# Reshaping a nanobody against a beta-galactosidase domain

The target is the C-terminal domain of beta-galactosidase from Pediococcus pentosaceus: MDKYSLRDSQIPFENTDAHLSVQVRQDERQKYYFITNYTDNKQIALFKDSYTEMLSGNSLNGSTTLEPYQVIVATKD

The starting nanobody, numbered sequentially along its chain: EVQLQESGGGLVQAGGSLRLSCAASGRTSSIFFYGWFRQAPGKEREFVAEIIWVIGSTYYADSVKGRFTISRDNAKNTVYLQMNSLKPEDTAVYYCAAKSPLSPEYNYWGQGTQVTVSS

The two are predicted to dock like this:
């Protein structure tokens, strides 16, 4: 739970039982989803809609693989 | 481990300004969130401001919006809190804090710097 920003109970991927941690921030422009694979194994996020990963600029849609301990920052297109 | 060192606190008249600095050292590559918190005597520690280092977004408590600005200097690995239009109610010990996206709460803390605003 993030106590310092607007809460968003909507998770950007449909497989919410994946071993992925999600933290959310929202500013005047957009919401930012910080998605972390906290395990030693690859994890898959099945994105519900089209998102952009802000650190790389890559598109996030459908099945996206997160490497062990990888953090991505997603914004909805 | 991450170490945080605050500086810049002091005594200032109401209406005045002060800039706090927080130098971060150690293994900071996994630190995405930096924040300022404050604690007045007899009160609980409260959130003041946060900056998300990797994207530059900033967030503020309602009580300081428009008066305080959090910022960063990548070259110095330092976070600042510019405090303008200070009020006696801003008197507190100010703490720099940090966390990674894996941590649900801030878990690295500085020792604090006193800010005293006289009327």
């Amino acid at each position: 739970m993030d106590k310092y920003s607007l809460r968003d109970s909507q998770i950007p991927f449909e497989n919410t039982d994946a071993h992925l941690s999600v933290q959310v921030r929202q500013d005047e422009r957009q919401k930012y989803y910080f998605i972390t694979n906290y395990t030693d194994n690859k994890q898959i996020a099945l994105f519900k809609d089209s998102y952009t990963e802000m650190l790389s600029g890559n598109s996030l849609n459908g099945s996206t693989t997160l490497e062990p301990y990888q953090v991505i920052v997603a914004t909805k297109d | 481990e991450v170490q945080l060192q605050e500086s810049g606190g002091g005594l200032v008249q109401a209406g005045g300004s002060l800039r706090l600095s927080c130098a971060a050292s150690g293994r900071t590559s996994s630190i995405f969130f930096y924040g300022w918190f404050r604690q007045a005597p007899g009160k609980e520690r409260e959130f003041v401001a946060e900056i998300i280092w990797v994207i530059g977004s900033t967030y503020y408590a309602d009580s300081v919006k428009g008066r305080f600005t959090i910022s960063r200097d990548n070259a110095k690995n330092t976070v600042y809190l510019q405090m303008n239009s200070l009020k006696p109610e801003d008197t507190a010990v100010y703490y720099c804090a940090a966390k990674s996206p894996l941590s649900p709460e801030y878990n690295y803390w500085g020792q604090g710097t006193q800010v005293t605003v006289s009327s």

All structures and binding outcomes here come from computational prediction, and none has been measured.

## 1. F32->T/E50->D/S57->I

The mutant F32->T/E50->D/S57->I gives a large predicted loss. In the starting design, CDR1 residue F32 rests against target F34 and V71. In CDR2, E50 forms a salt bridge with target R25, while S57 only grazes the target. The mutant cannot be placed reliably. Losing a ring and shortening the acid could both hurt, but their effects are not separable. The starting design remains the baseline.

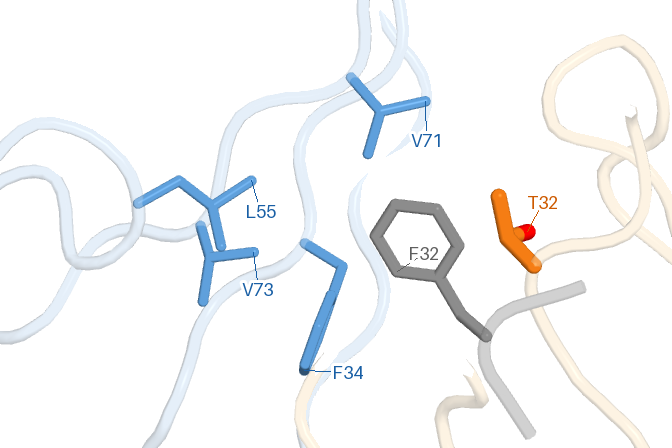
F32->T near target F34, L55, V71 and V73, with the old side chain gray, the new one orange and target residues blue. In every panel, a dashed line is a polar contact in that particular model; a bond that most other predictions lack is treated as absent in the text.

## 2. Y59->Q/L102->M

Y59->Q/L102->M comes out about level in the prediction. Binder Y59, in CDR2, lies along target R25, Q26 and D27; glutamine trades that for a hydrogen bond to the Q26 backbone. In CDR3, methionine touches target T36 and Y38 just as leucine does, a plausibly even exchange of greasy side chains. The baseline is unchanged.

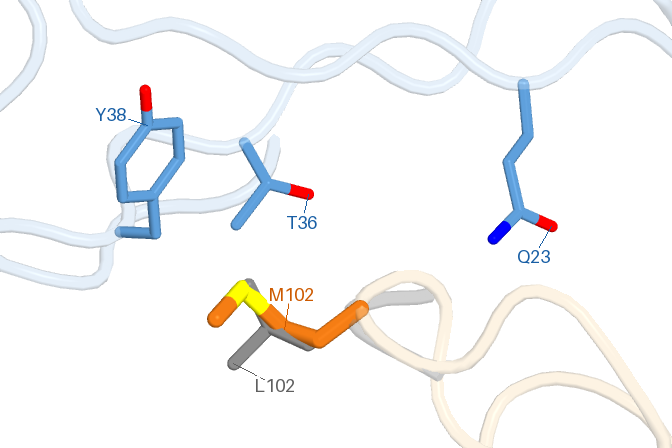
L102->M beside target Q23, T36 and Y38.

## 3. P101->S/L102->I

With P101->S/L102->I, the predicted effect is negative, and neither substitution is kept. Binder P101 touches target V71 and hydrogen-bonds through its backbone to target Q23. The mutant's position is uncertain. Serine may loosen CDR3, or isoleucine may fit less well against target T36 and Y38.

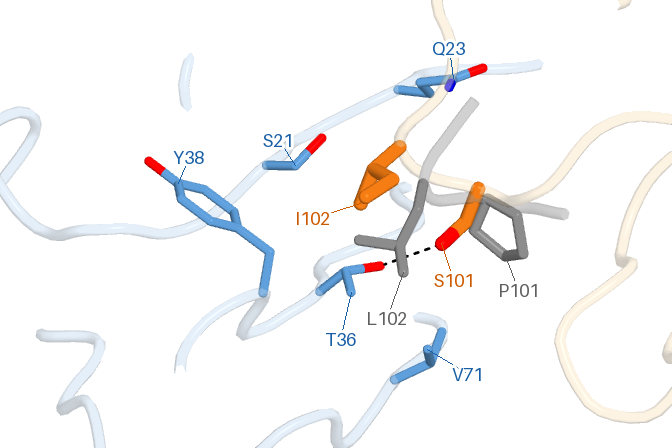
P101->S/L102->I with target S21, Q23, T36, Y38 and V71.

## 4. F33->W/I55->V/Y59->I

F33->W/I55->V/Y59->I outperforms the baseline in silico. The larger ring of W33 keeps CDR1's contacts with target R25 and F34 and extends to Q23. In CDR2, V55 still meets target Y32, while I59 keeps R25 but gives up Q26 and D27. Binder E50 and S57 also settle against target R25 and Y32, respectively, though binder L102 leaves T36. Broader aromatic coverage may help, but no substitution can claim the gain alone. This mutant becomes the baseline.

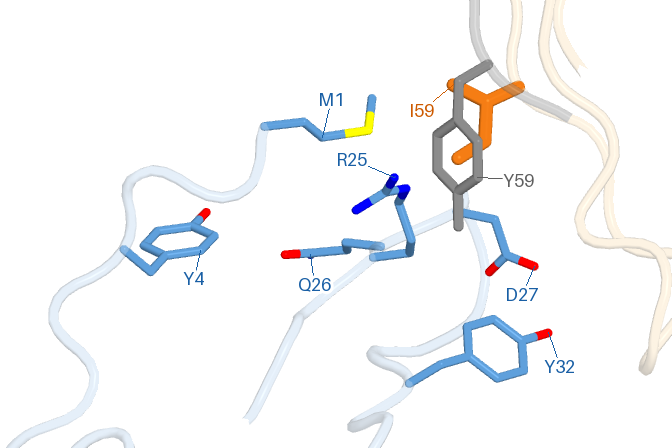
Y59->I near target R25, Q26, D27 and Y32.

## 5. I52->T/S103->D

I52->T/S103->D falls far behind in the prediction and is dropped. Binder I52, in CDR2, fits against target R25 and F34, and S103, in CDR3, makes a backbone hydrogen bond to target Q23. No dependable binding mode emerges. Threonine offers less nonpolar surface, and aspartate adds charge at a backbone contact; either could be costly.

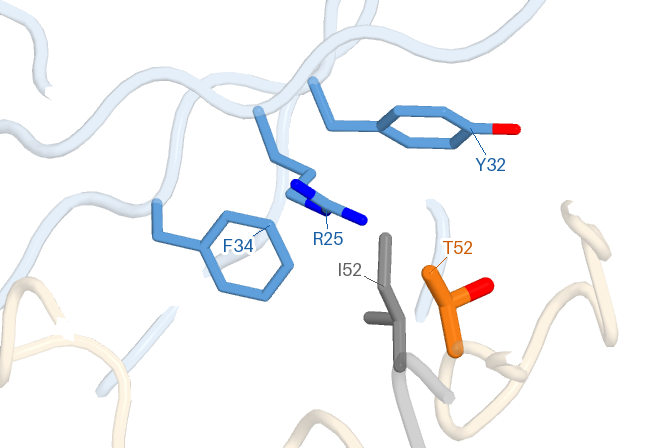
I52->T beside target R25, Y32 and F34.

## 6. S57->D

The single substitution S57->D produces a large predicted loss and is discarded. In the baseline, binder S57 hydrogen-bonds to target D27 and leans on target Y32. Aspartate would replace that hydroxyl with a negative charge next to another acid, a likely reason the complex no longer has a well-defined arrangement.

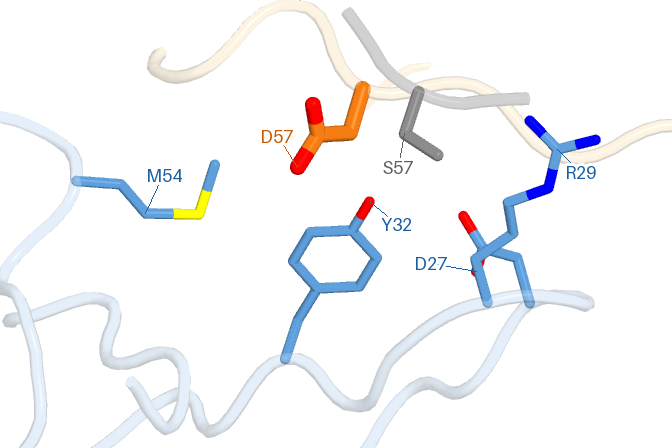
S57->D among target D27, R29, Y32 and M54.

## 7. W33->M/E50->W

For W33->M/E50->W, the predicted effect is strongly negative, so the baseline stands. Both binder positions serve target R25: W33 covers it along with Q23 and F34, and E50 pairs with its charge. Removing the ring at one and the acid at the other probably leaves the arginine poorly accommodated, and the model finds no convincing placement.

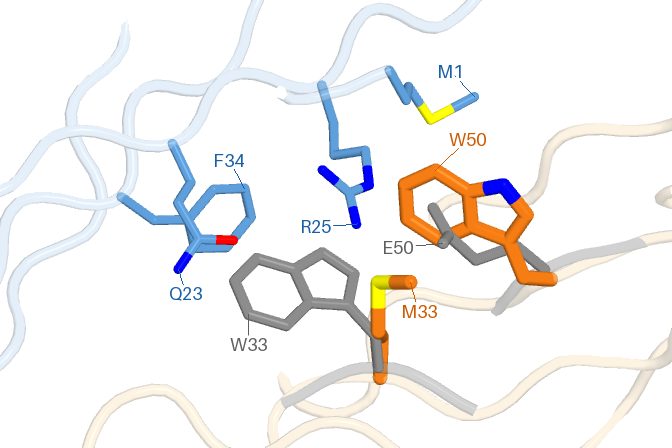
W33->M/E50->W near target Q23, R25 and F34, with the mutant laid onto the earlier design's pose.

## 8. I59->Y

I59->Y underperforms badly in silico and is not adopted. Binder I59 sits against target R25, and restoring tyrosine leaves the docking unresolved. Yet the starting design accommodates tyrosine here. The contacts do not explain the difference, though the preference may depend on having W33 and V55 in the binder.

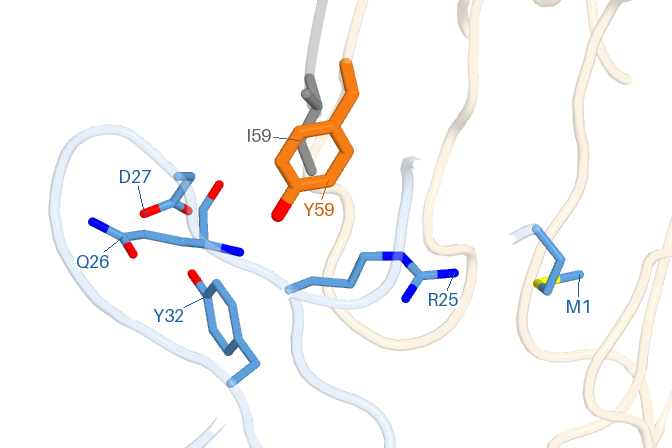
I59->Y next to target R25, Q26, D27 and Y32.

## 9. L102->F

L102->F delivers a predicted gain. The baseline's CDR3 leucine reaches only target Y38, whereas phenylalanine lies against target T36, Y69 and V71. This lone substitution earns the credit, probably because a broad, flat ring covers more of these largely nonpolar strand residues. F102 joins the baseline.

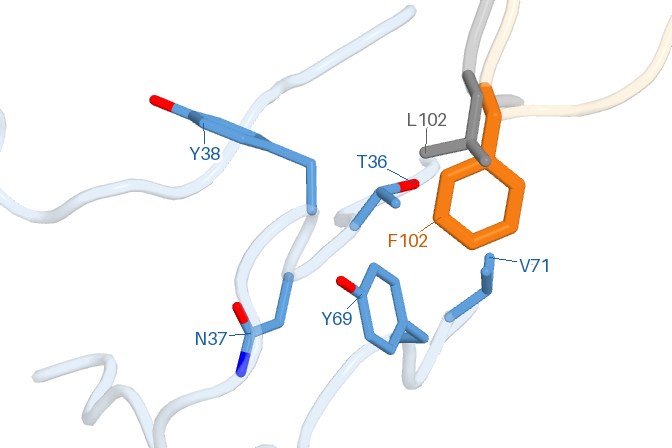
L102->F with target T36, Y38, Y69 and V71.

## 10. K99->N/P101->I

K99->N/P101->I comes out well behind in the prediction and is set aside. In CDR3, K99 hydrogen-bonds to target Q23 but brings its positive charge close to target R25. Asparagine keeps the bond without the charge, and I101 preserves proline's contacts. Elsewhere, binder K65 gains a salt bridge with target E28, while binder I59 loses R25 and F102 loses V71. These mixed changes do not readily explain so large a drop.

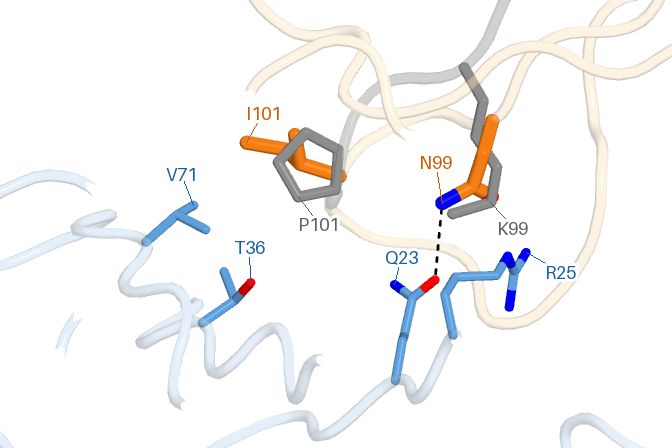
K99->N/P101->I near target Q23, R25, T36 and V71.

## 11. W33->E/P101->V/F102->L

A large predicted loss follows W33->E/P101->V/F102->L, leaving the baseline in place. The nanobody shifts on the target. Binder E33 forms a salt bridge with target R25 but lacks tryptophan's contact with F34. V101 moves from target V71 toward S21, T36 and Y38, and L102 touches only Y38. Binder F32 also leaves V71. The new polar contacts apparently cannot make up for the lost aromatic packing.

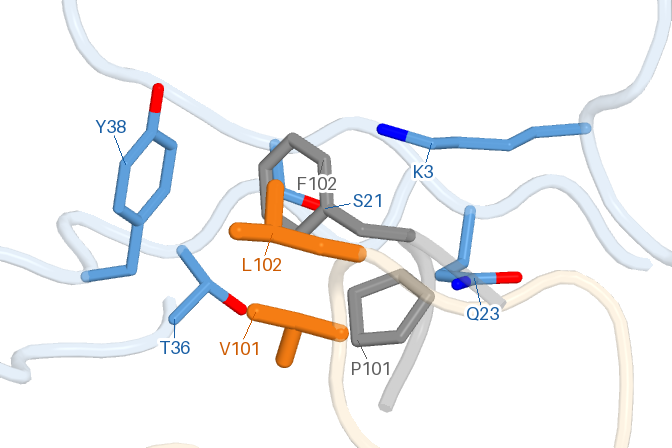
P101->V/F102->L near target S21, Q23, T36 and Y38, with the old binder laid onto the new pose.

## 12. I59->Y/P101->V

I59->Y/P101->V underperforms by a wide margin in silico and is rejected. It alters the binder's contacts with target R25, at position 59, and with Q23 and V71, at position 101. No trustworthy complex results. Since I59->Y is damaging alone in mutant 8, this says little about valine.

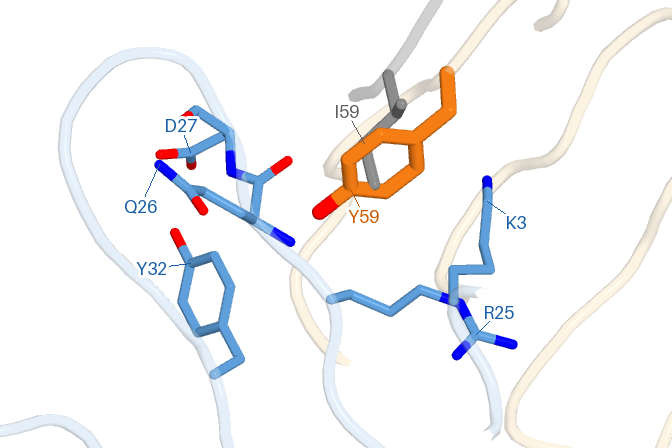
I59->Y beside target R25, Q26, D27 and Y32.

## 13. F32->P

The predicted effect of F32->P is sharply negative, and phenylalanine stays. Proline removes the binder ring that spans target F34 and V71, and it also constrains the CDR1 backbone. Either change could explain why the nanobody's placement becomes uncertain.

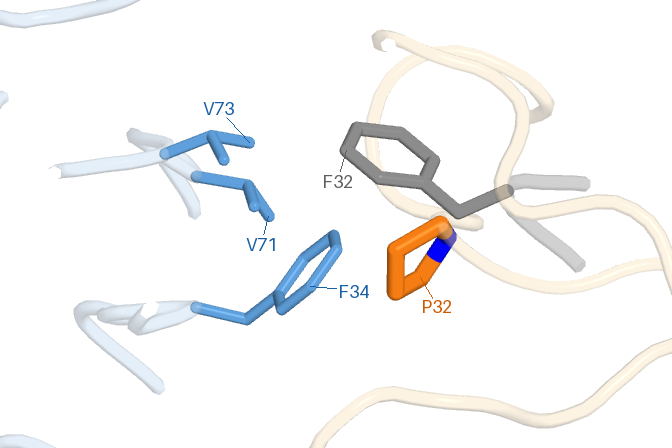
F32->P facing target F34, V71 and V73.

## 14. E50->A/V55->E/T58->V

E50->A/V55->E/T58->V brings a heavy predicted loss and goes no further. Within CDR2, alanine cannot form the salt bridge with target R25, and glutamate puts a charge where V55 nestles against target Y32 and M54. Binder T58 only brushes target D27, so the other substitutions are likelier suspects, though there is no reliable structure to check.

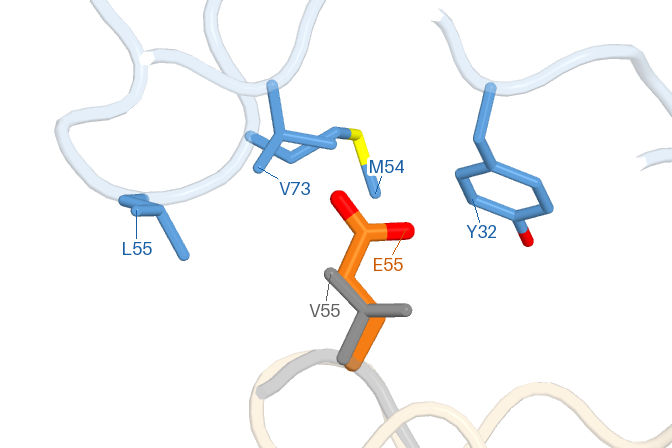
V55->E near target Y32, M54, L55 and V73, with the mutant laid onto the earlier design's pose.

## 15. V54->P

V54->P lands far behind the baseline in the prediction and is not retained. Binder V54 makes a hydrophobic contact with target L55, and the mutant settles into no clear orientation. Proline is also nonpolar, so its restricted backbone may be the problem, distorting CDR2.

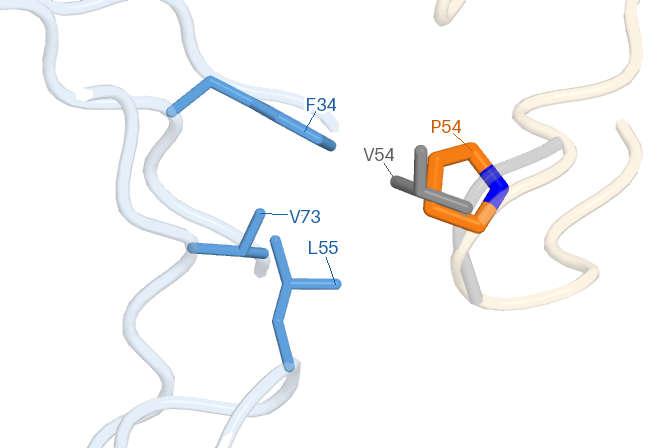
V54->P with target F34, L55 and V73.

## 16. F32->K/I52->V/I59->V

F32->K/I52->V/I59->V strongly underperforms in silico, and the baseline holds. Lysine brings charge to the binder's contact with hydrophobic target F34 and V71. The valines shorten side chains that both touch target R25, with I52 also reaching F34. The modelled complex is too uncertain to show which matters most.

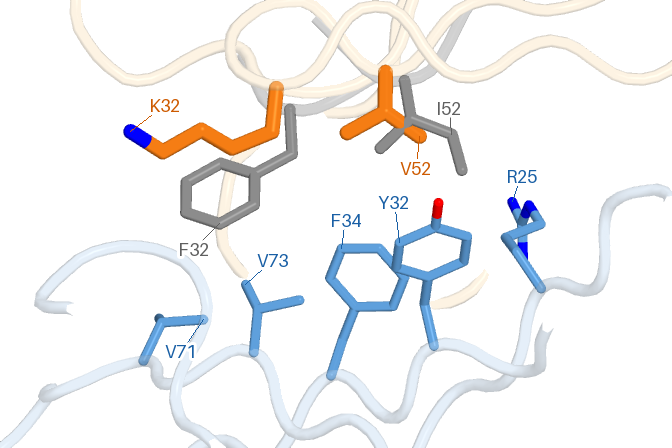
F32->K/I52->V near target R25, F34, V71 and V73, with the mutant laid onto the earlier design's pose.

## 17. V55->M/P101->F

V55->M/P101->F shows a large predicted loss and is abandoned. Both binder side chains grow, one beside target Y32 and M54, the other beside target Q23 and V71. Crowding or the loss of proline's rigidity is plausible, but without a credible pose the cause stays open.

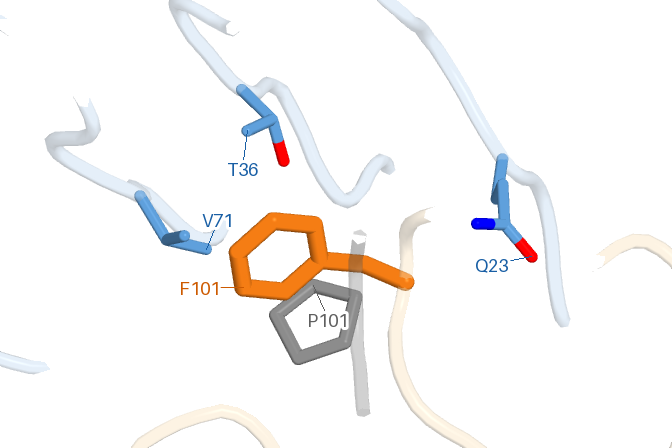
P101->F next to target Q23, T36 and V71.

## 18. F32->I/S57->V

With F32->I/S57->V, the predicted effect is heavily negative, so neither is carried forward. Binder I32 loses target F34 and scarcely reaches V71. Binder V57 still touches target Y32 but has no hydroxyl to bond with D27, and V55 slips off Y32. Hydrophobic character alone seems insufficient to replace the ring and hydroxyl.

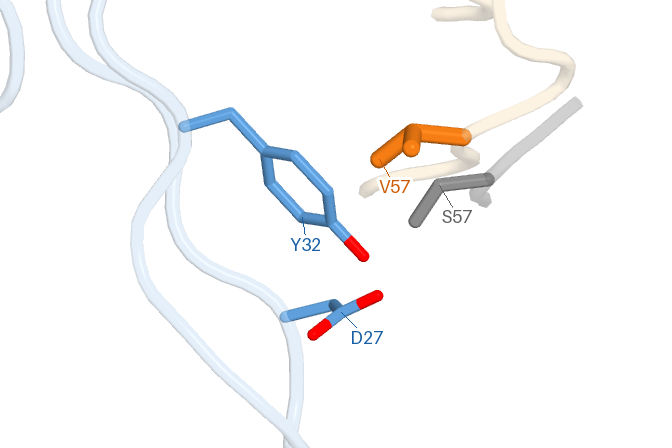
S57->V beside target D27 and Y32.

## 19. F32->W/K99->Q

F32->W/K99->Q comes out ahead in the prediction. Binder W32 keeps target F34 and V71 and extends to L55 and V73. Binder Q99 retains the hydrogen bond to target Q23 and adds one to R25, replacing a like-charge encounter. In CDR2, I52 now touches target Y32, S57 hydrogen-bonds to it, and I59 reaches D27. Both substitutions make chemical sense, though their contributions cannot be separated, and both enter the baseline.

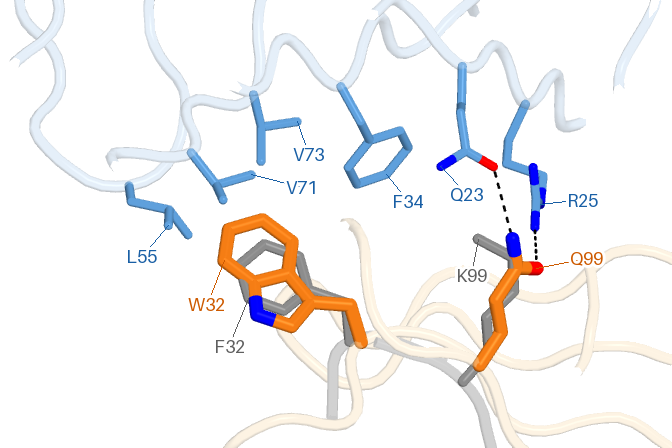
F32->W/K99->Q with target Q23, R25, F34, L55, V71 and V73.

## The resulting design

The best design is mutant 19, which carries F32->W/F33->W/I55->V/Y59->I/K99->Q/L102->F. It far outperforms the starting nanobody in silico, with a moderately confident predicted interface.

Its sequence: EVQLQESGGGLVQAGGSLRLSCAASGRTSSIWWYGWFRQAPGKEREFVAEIIWVVGSTIYADSVKGRFTISRDNAKNTVYLQMNSLKPEDTAVYYCAAQSPFSPEYNYWGQGTQVTVSS

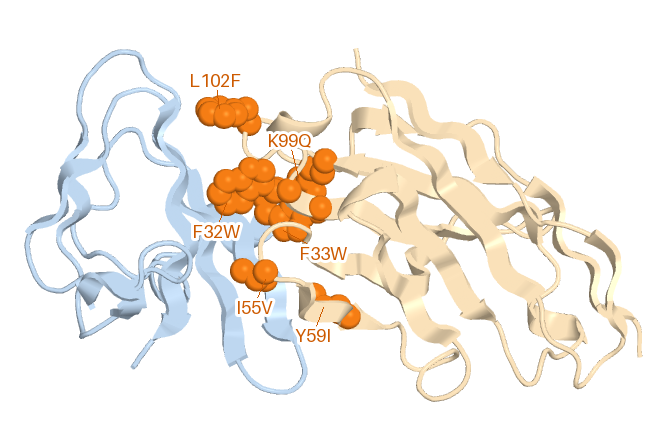
The whole final complex, with the target pale blue, the binder pale orange and side chains that differ from the start as orange spheres.

## What this target wants

The predictions favor large aromatic side chains over the target's strands: binder W32 across F34, L55, V71 and V73, W33 over Q23, R25 and F34, and F102 against T36, Y38, Y69 and V71. Of these, only F102 shows a gain in isolation.

Around target R25, they favor an acid at binder position 50, isoleucines at 52 and 59, and a neutral hydrogen-bonding glutamine at 99. Target Q23 is held by that glutamine and by the backbone of binder P101 and S103. Near target Y32 and M54, a small hydroxyl at binder position 57 and a compact hydrophobe at 55 suit the modelled interface.

The clearest things to avoid in the binder are proline at 32 or 54, aspartate at 57, and a return to tyrosine at 59 once W33 and V55 are present. Every mutant that replaces E50 or P101, or removes the ring at 33, also fares worse in the predictions, although always alongside other substitutions.